Tuning a nanobody against the UPF0235 protein TSACC_23221

A glutamine sits beside a serine in a short loop near the N-terminus of TSACC_23221, a bacterial protein of the UPF0235 family. Its amide can both donate and accept hydrogen bonds, while its carbon stem offers a surface to lean on. This protein is our target, and the binder is a nanobody modelled against that loop and the nearby strands.

Target sequence: MSWLRESSQGCVIAVHAAPRASKDAIAGTHGDALKVRLNAPPVDGKANDRLLKFLAEKLGVPSAALSLLRGQSSREKQVLVSGLAAAEIRARLLAE

Starting nanobody: DVQLVESGGGLVQPGGSLRLSCAASGDTFSRLPLGWYRQAPGKQRELVATILSNGYRNYADSVKGRFTISRDNAKNTVYLQMNSLRPEDTAVYYCNAIDPGGDEPYKEYWGQGTLVTVSS

The two are predicted to dock like this:
């Protein structure tokens, strides 16, 4: 599935964000995106910050290694991950 | 669009130092992920270092401890300080940026390259 792409600066994760959840969780795919449920209100920045923190924790990297490339105010987001190969990202995000 | 121009390449002896610069044009330099790649003759282009807009840096294992990437947003310039140079660092070095704007997926921009030769 095409939720993960390589780029010159790291891998880019296509995310479909679903706020207002009871817990943060990866919830399968939604089209060509990884569906991520977030325990956060759908208020500017807060869901974005929560998303980056959640993904960084799952990936075992600091939040600073992730950057939101697109989707600041959209559920459809693109997240750049610096310093991990695509295989590592797939293994760590799909391991549960 | 972003235009990238590298400079600072040249001939240097093993153990020497060199500082590469990459001048970038465009209104959004401070927001762009930036990086350096290199390509030695007969080899594929490989990542050397990246720096995110927040200052987070990542390095290839082969250059860790010897190379430092930095950015100066006031001058729209990214740098690569290369210390303890080895013959295997000989390559054309390319500056690179990702621009997340527009309707398309992010765009990637590359400079024309600057040659670094490490030789006695």
């Amino acid at each position: 599935m095409s939720w993960l792409r390589e780029s010159s600066q790291g891998c880019v994760i296509a995310v479909h964000a679903a706020p207002r959840a009871s817990k943060d969780a990866i919830a399968g795919t939604h089209g060509d995106a990884l569906k991520v449920r977030l325990n956060a209100p759908p208020v500017d920045g807060k869901a974005n910050d929560r998303l980056l923190k959640f993904l960084a924790e799952k990936l075992g990297v600091p939040s600073a290694a992730l950057s939101l490339l697109r989707g600041q105010s959209s559920r459809e987001k693109q997240v750049l991950v610096s310093g991990l190969a695509a295989a590592e990202i797939r293994a760590r995000l799909l391991a549960e | 669009d972003v235009q990238l121009v590298e400079s600072g390449g040249g001939l240097v002896q093993p153990g020497g130092s060199l500082r590469l610069s990459c001048a970038a044009s465009g209104d959004t330099f401070s927001r762009l992920p930036l990086g350096w790649y290199r390509q030695a003759p007969g080899k594929q282009r490989e990542l050397v270092a990246t720096i995110l807009s927040n200052g987070y840096r990542n390095y290839a294992d082969s250059v860790k401890g010897r190379f430092t990437i930095s950015r100066d947003n006031a001058k729209n310039t990214v740098y690569l300080q290369m210390n303890s140079l080895r013959p295997e660092d000989t390559a054309v070095y390319y500056c690179n940026a990702i621009d997340p704007g527009g309707d398309e997926p992010y765009k990637e921009y590359w400079g024309q390259g600057t040659l670094v030769t490490v030789s006695s």

All structures and binding outcomes here are computational estimates, and none has been measured. Residues are numbered sequentially along each chain, without an antibody numbering scheme.

The glutamine is Q9 and its neighbor is S8. At the start, binder N96 hydrogen-bonds to both, while binder Y37, E108 and W110 gather around S8. Among the nanobody's binding loops, CDR1 touches target Q9 and L80, CDR2 covers P62, A64, A65 and S82, and CDR3 reaches L69 and R70. Each trial alters the current lead, the best design so far.

Trial 1 combines the replacements I51L, I98F and D103N. Binder I98 rests against target Q9, while I51 only grazes Q9 and D103 grazes target R70. The set is predicted to impair binding severely and is dropped. No reliable bound arrangement emerges, so new contacts cannot be read. Phenylalanine may crowd the loop, though its effect is not isolated.

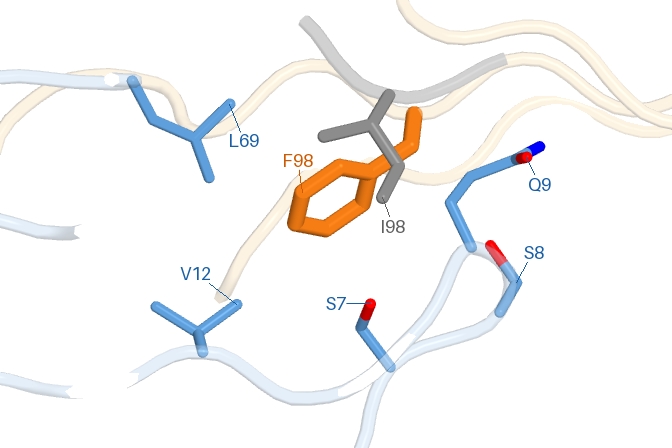
I98F near target S7, S8, Q9, V12 and L69, with the old side chain gray, the new one orange and target residues blue. The close-ups each come from a single predicted structure, whose polar contacts are dashed; the description keeps to bonds found in a majority of the models.

Trial 2 makes N58V in CDR2, where the asparagine lightly brushes target S82 and G83. This variant is predicted to bind far more weakly, and its placement is uncertain. Such faint original contacts do not explain so large a loss.

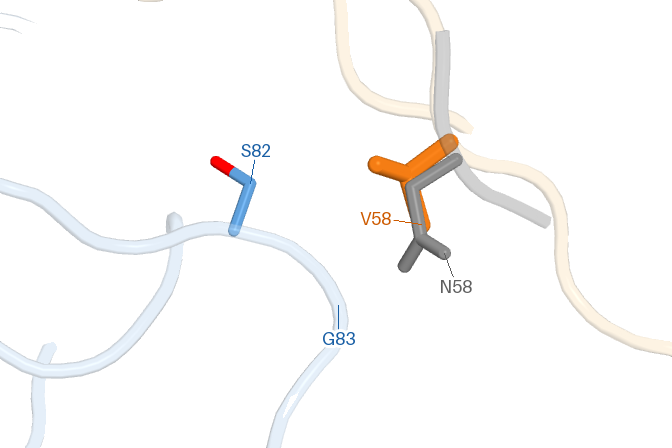
N58V beside target S82 and G83.

Trial 3 tries P33I in CDR1, replacing a proline that lies against target Q9 and L80. The change is computed to be strongly unfavorable, with no dependable complex. Isoleucine remains nonpolar but is larger and lacks proline's backbone constraint, which may disturb the fit in this design.

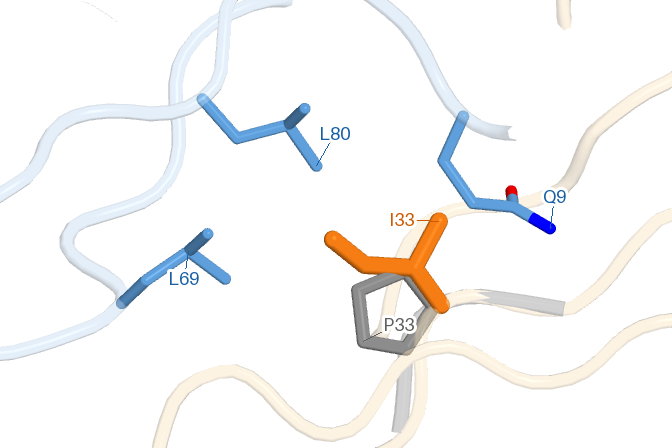
P33I, overlaid on the earlier design's pose, with target Q9, L69 and L80.

Trial 4 introduces N54W in CDR2, where the asparagine hydrogen-bonds to the backbone of target A64. Binding is predicted to be much weaker, and the nanobody has no clear position. A bulky indole probably cannot reproduce the small amide's bond to this helical stretch.

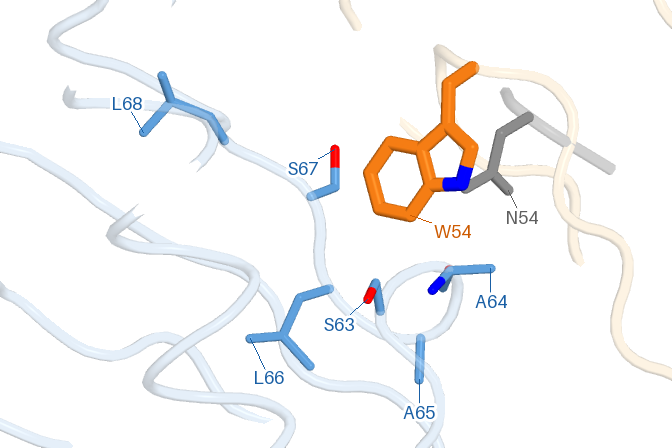
N54W alongside the target segment from S63 to L68.

Trial 5 tests D103N alone, at the CDR3 position that skims target R70. Predicted binding is essentially unchanged, so the starting design stays the current lead. Asparagine skims R70 too, while binder P33 trades packing against Q9 for a backbone hydrogen bond and picks up target L69. The negative charge seems dispensable here, which points toward I51L or I98F as the trouble in trial 1.

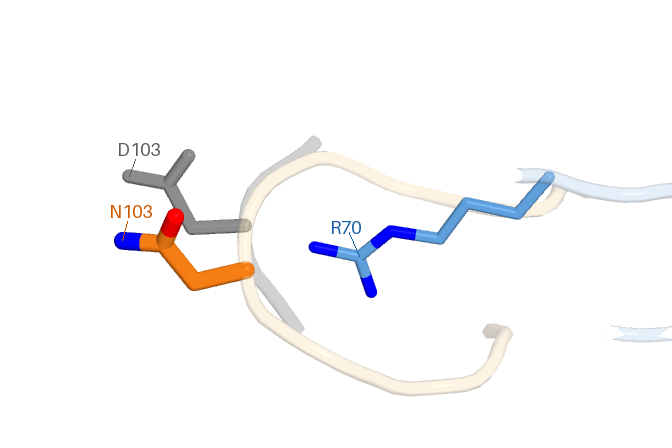
D103N next to target R70.

Trial 6 brings together L34V, N58F and Y106Q. Binder L34 just reaches target Q9, and N58 brushes S82 and G83. In CDR3, Y106 bonds to the backbone of target E6 and lies against S7 and V12. The combination is computed to be highly unfavorable and gives no trustworthy pose. Losing the tyrosine's broad ring is one plausible cause.

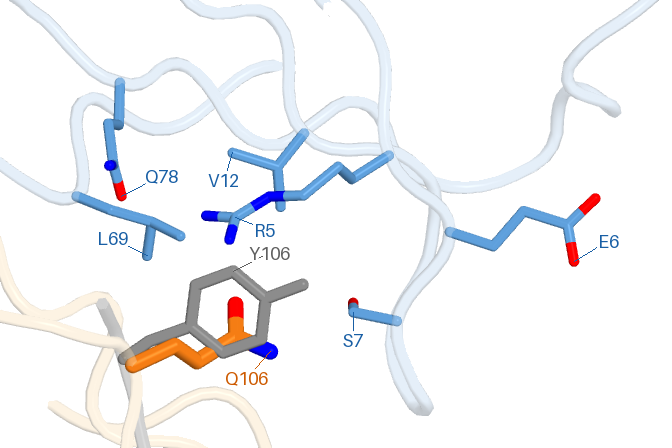
Y106Q, overlaid on the earlier pose, with target R5, E6, S7, V12, L69 and Q78.

Trial 7 makes P33Y, Y56F and D103T. The proline meets target Q9 and L80, the CDR2 tyrosine covers P62, A64, A65 and S82, and the aspartate grazes R70. These replacements are predicted to impair binding greatly, leaving the interface unresolved. A large ring at position 33 or the missing hydroxyl at 56 could contribute.

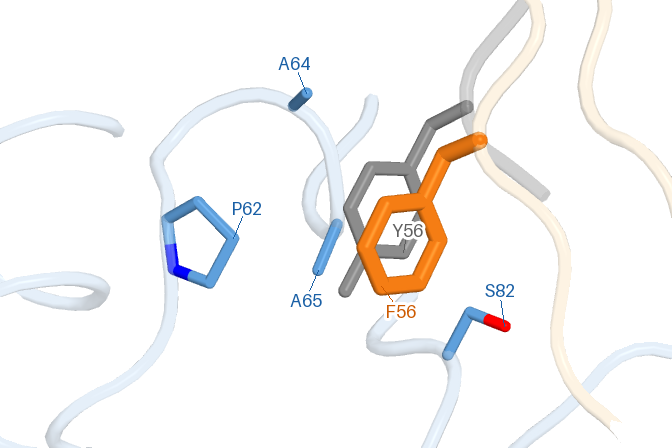
Y56F with target P62, A64, A65 and S82.

Trial 8 changes only that tyrosine, making Y56Q over the same target patch. Much weaker binding is predicted, without a credible docking arrangement. Proline and alanines present a small nonpolar surface, which a flat ring probably covers better than a flexible, polar glutamine.

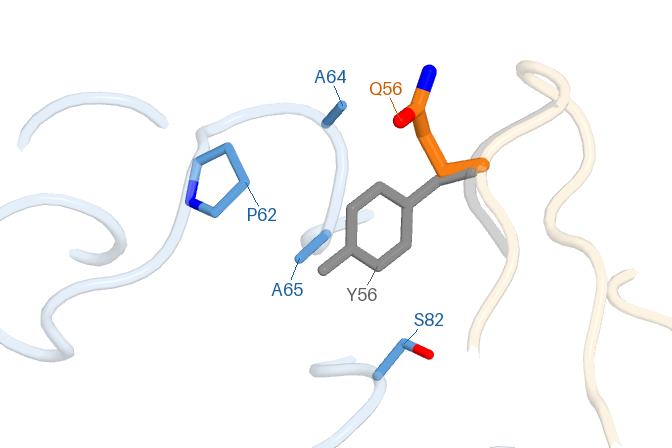
Y56Q, overlaid on the earlier pose, near target P62, A64, A65 and S82.

Trial 9 combines P33G, L52W and N54L. Binder P33 touches target Q9 and L80, L52 in CDR2 nestles against A65 and S82, and N54 bonds to the A64 backbone. The result is computed to be very unfavorable, and its contacts are uncertain. Glycine may loosen CDR1, tryptophan may not fit, and leucine's side chain cannot hydrogen-bond.

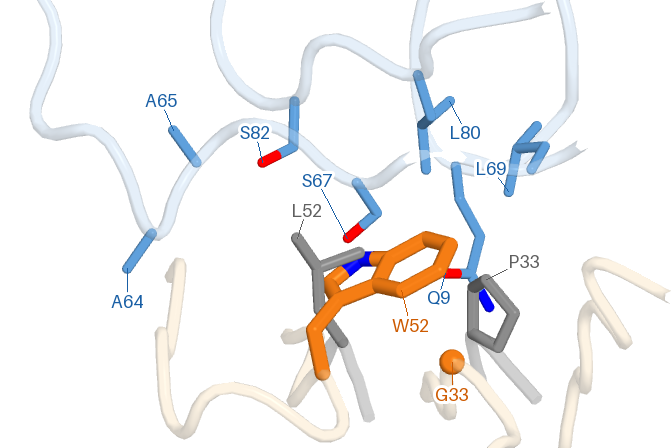
L52W and P33G with target Q9, A64, A65, S67, L69, L80 and S82.

Trial 10 applies P33L, L52F and E108D. Besides the proline at target Q9 and L80 and the leucine at A65 and S82, it alters a CDR3 glutamate that bonds to both the side chain and backbone of S8. The variant is predicted to bind far more weakly and cannot be placed reliably. Aspartate may fall short of S8, although either larger hydrophobe could also be responsible.

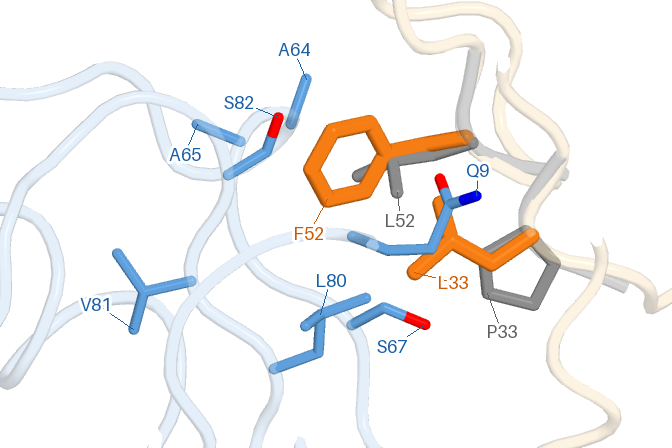
L52F and P33L, overlaid on the earlier pose, with target residues including Q9, A65, L80 and S82.

Trial 11 tests G35R, N54G and Y56W. Binder G35 in CDR1 scarcely reaches target Q9, N54 bonds to A64, and Y56 covers the patch around P62. A large loss of binding is predicted, with no settled complex. Arginine may need room that glycine's position lacks, while the other replacements remove an amide and enlarge a ring.

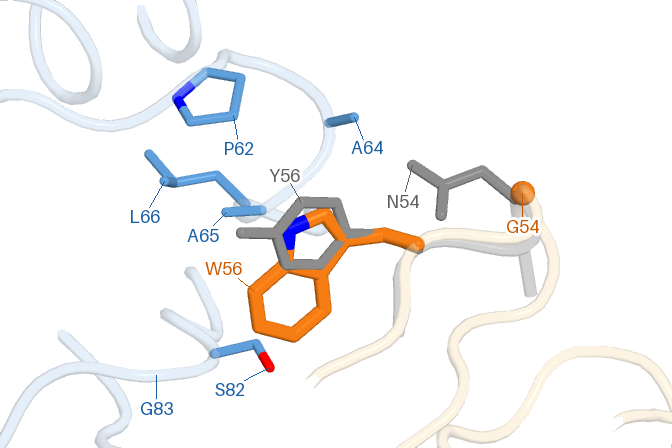
Y56W and N54G, overlaid on the earlier pose, with target P62, A64, A65, L66, S82 and G83.

Trial 12 makes I51T, N58L and P105T. The original residues have only glancing contacts: I51 with target Q9, N58 with S82 and G83, and P105 with R5 and R70. Together the changes are computed to be strongly unfavorable, and no convincing pose results. The contacts offer little explanation.

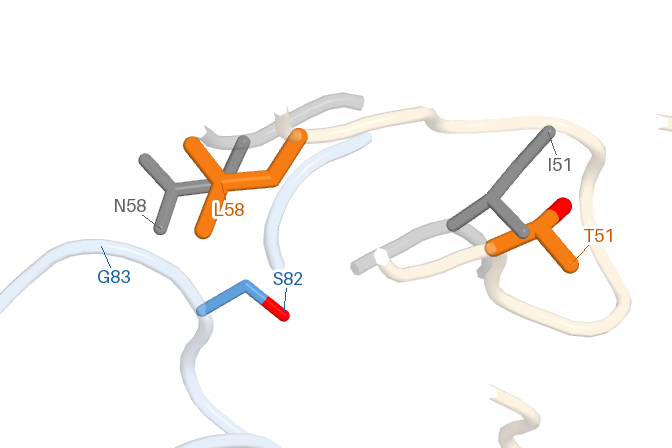
N58L and I51T with target S82 and G83.

Trial 13 places I98Q in CDR3, where isoleucine leans on target Q9. This is predicted to impair binding sharply, leaving the new contacts unknown. Along with the phenylalanine variant in trial 1, it suggests a preference for a compact aliphatic side chain, though only glutamine is tested alone.

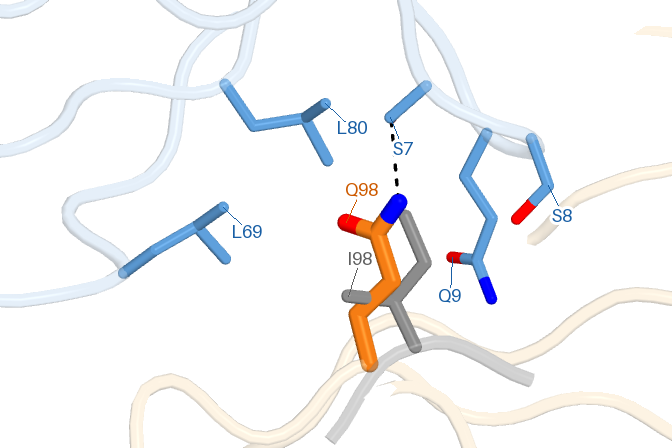
I98Q among target S7, S8, Q9, L69 and L80.

Trial 14 combines P33D, N58W and Y106D. The proline contacts target Q9 and L80, the asparagine skirts S82 and G83, and the tyrosine engages E6, S7 and V12. Far weaker binding is predicted, with no dependable geometry. Putting carboxylates against nonpolar L80 and V12 is plausibly costly, but the tryptophan's share is unknown.

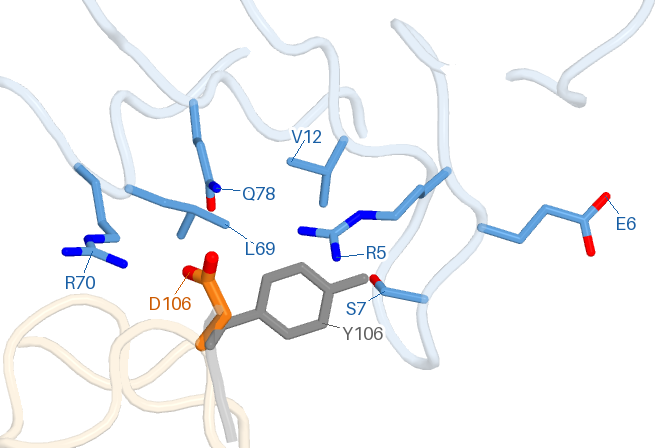
Y106D, overlaid on the earlier pose, with target residues including R5, E6, S7 and V12.

Trial 15 makes S53A in CDR2, at a serine with no persistent target contact. The replacement is predicted to improve binding, and this variant becomes the current lead.

Alanine makes no lasting contact either, but the interface shifts elsewhere. Binder I98 now meets target L69, G101 forms a backbone-to-backbone hydrogen bond with L69, and P33 exchanges packing against Q9 for a backbone bond. Binder G102 loses its bond to R70, and E108 its packing against S8. The benefit seems indirect, perhaps arising from how CDR2 seats the nanobody.

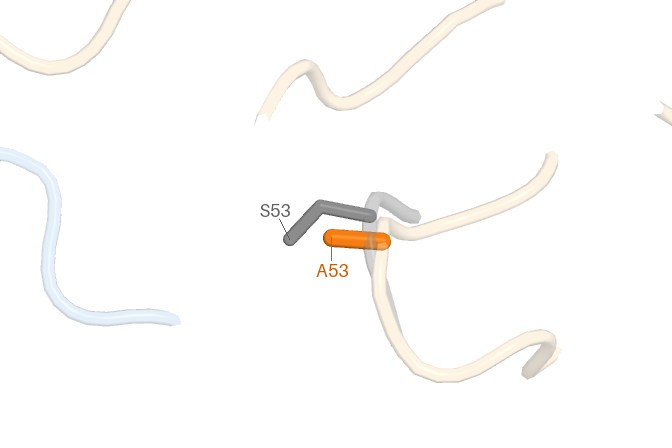
S53A, with no target residue near enough to be drawn.

Trial 16 adds P33I to the S53A design, whose proline bonds through its backbone to target Q9 and rests on L80. The variant is predicted to bind more weakly and is set aside. Isoleucine keeps those contacts and adds packing against Q9. However, binder L34 and D103 lose backbone bonds to Q9 and R70 respectively, and I98 leaves L69. The local gain apparently costs more elsewhere.

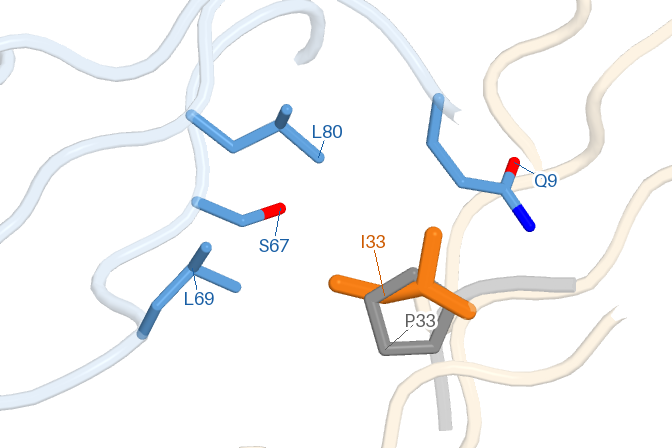
P33I with target Q9, S67, L69 and L80.

Trial 17 adds N58V to the S53A design, where asparagine still only brushes target S82 and G83. This is computed to be strongly unfavorable, so the current lead stands. Valine sits against both residues, but binder Y56 loses its packing with S82, and Y106 with V12. Those displaced aromatic contacts may outweigh the new ones.

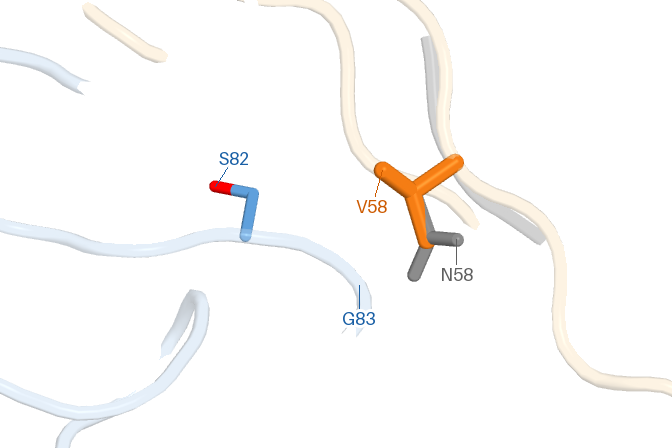
N58V near target S82 and G83.

Trial 18 adds P33I, N58V and D99E to the S53A design. Binder P33 contacts target Q9 and L80, N58 grazes S82 and G83, and D99 in CDR3 has no stable target partner. The combination is predicted to bind more tightly and becomes the current lead.

Binder I33 lies against Q9 and L80, V58 meets S82 and G83, and T50 gains a hydrogen bond to Q9. Binder positions 33 and 34 lose their backbone bonds to Q9, Y56 its packing with S82, and D103 a bond to the target S74 backbone. E99 has no steady contact itself. It might adjust CDR3 to accommodate the two replacements that are unfavorable separately, but that pair is never tested without it, so the credit belongs to the whole set.

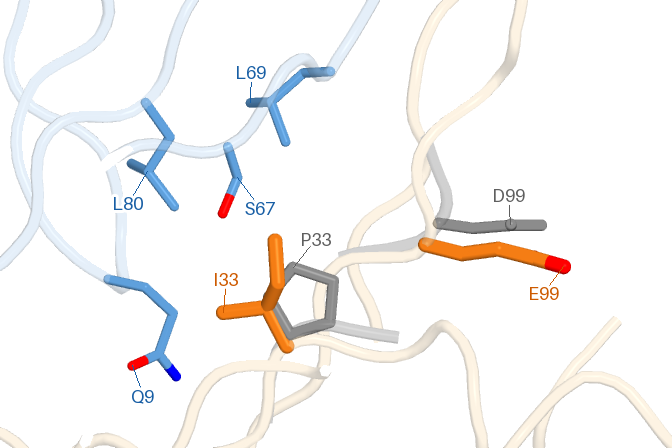
P33I and D99E with target Q9, S67, L69 and L80.

The best design overall carries P33I, S53A, N58V and D99E. It is predicted to bind far more tightly than the starting nanobody, with a confidently modelled interface.

Final nanobody: DVQLVESGGGLVQPGGSLRLSCAASGDTFSRLILGWYRQAPGKQRELVATILANGYRVYADSVKGRFTISRDNAKNTVYLQMNSLRPEDTAVYYCNAIEPGGDEPYKEYWGQGTLVTVSS

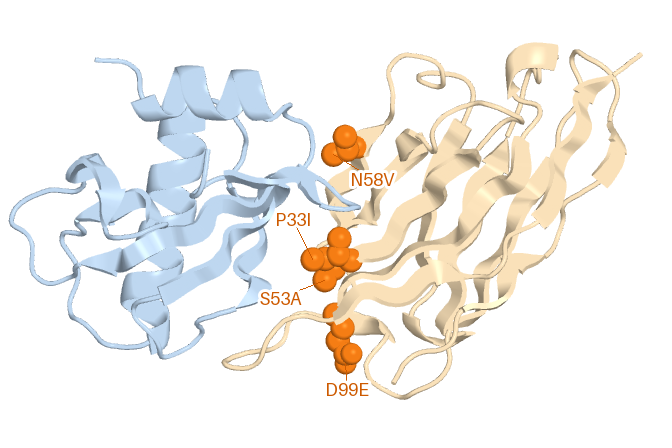
The final complex, with the target pale blue, the binder pale orange and side chains that differ from the start as orange spheres.

For this target, the predictions favor surrounding S8 and Q9 with hydrogen-bonding partners, supplied by binder Y37, T50, N96 and E108, and with nonpolar surfaces from I33, I98 and W110. Near the target's short helix, the favored designs keep a leucine at binder position 52, a small amide at 54 for the A64 backbone, and a tyrosine at 56 over P62, A64 and A65.

CDR3 carries the remaining interface. In the final model, binder I98, P100 and Y106 provide hydrophobic cover for target L69, with Y106 also bonding to R5 and P105 resting on R70. Binder G101 and G102 pair with the target backbone at L69, G71 and Q72, while polar D103 bonds to Q72 and S73.

The predictions argue against glutamine at binder positions 56 and 98 and tryptophan at 54. Less directly, they discourage enlarging L52 or removing the ring of Y106. They favor alanine at 53, but support isoleucine at 33 and valine at 58 only in combination, alongside E99, so extra local packing should be judged by what happens across the whole interface.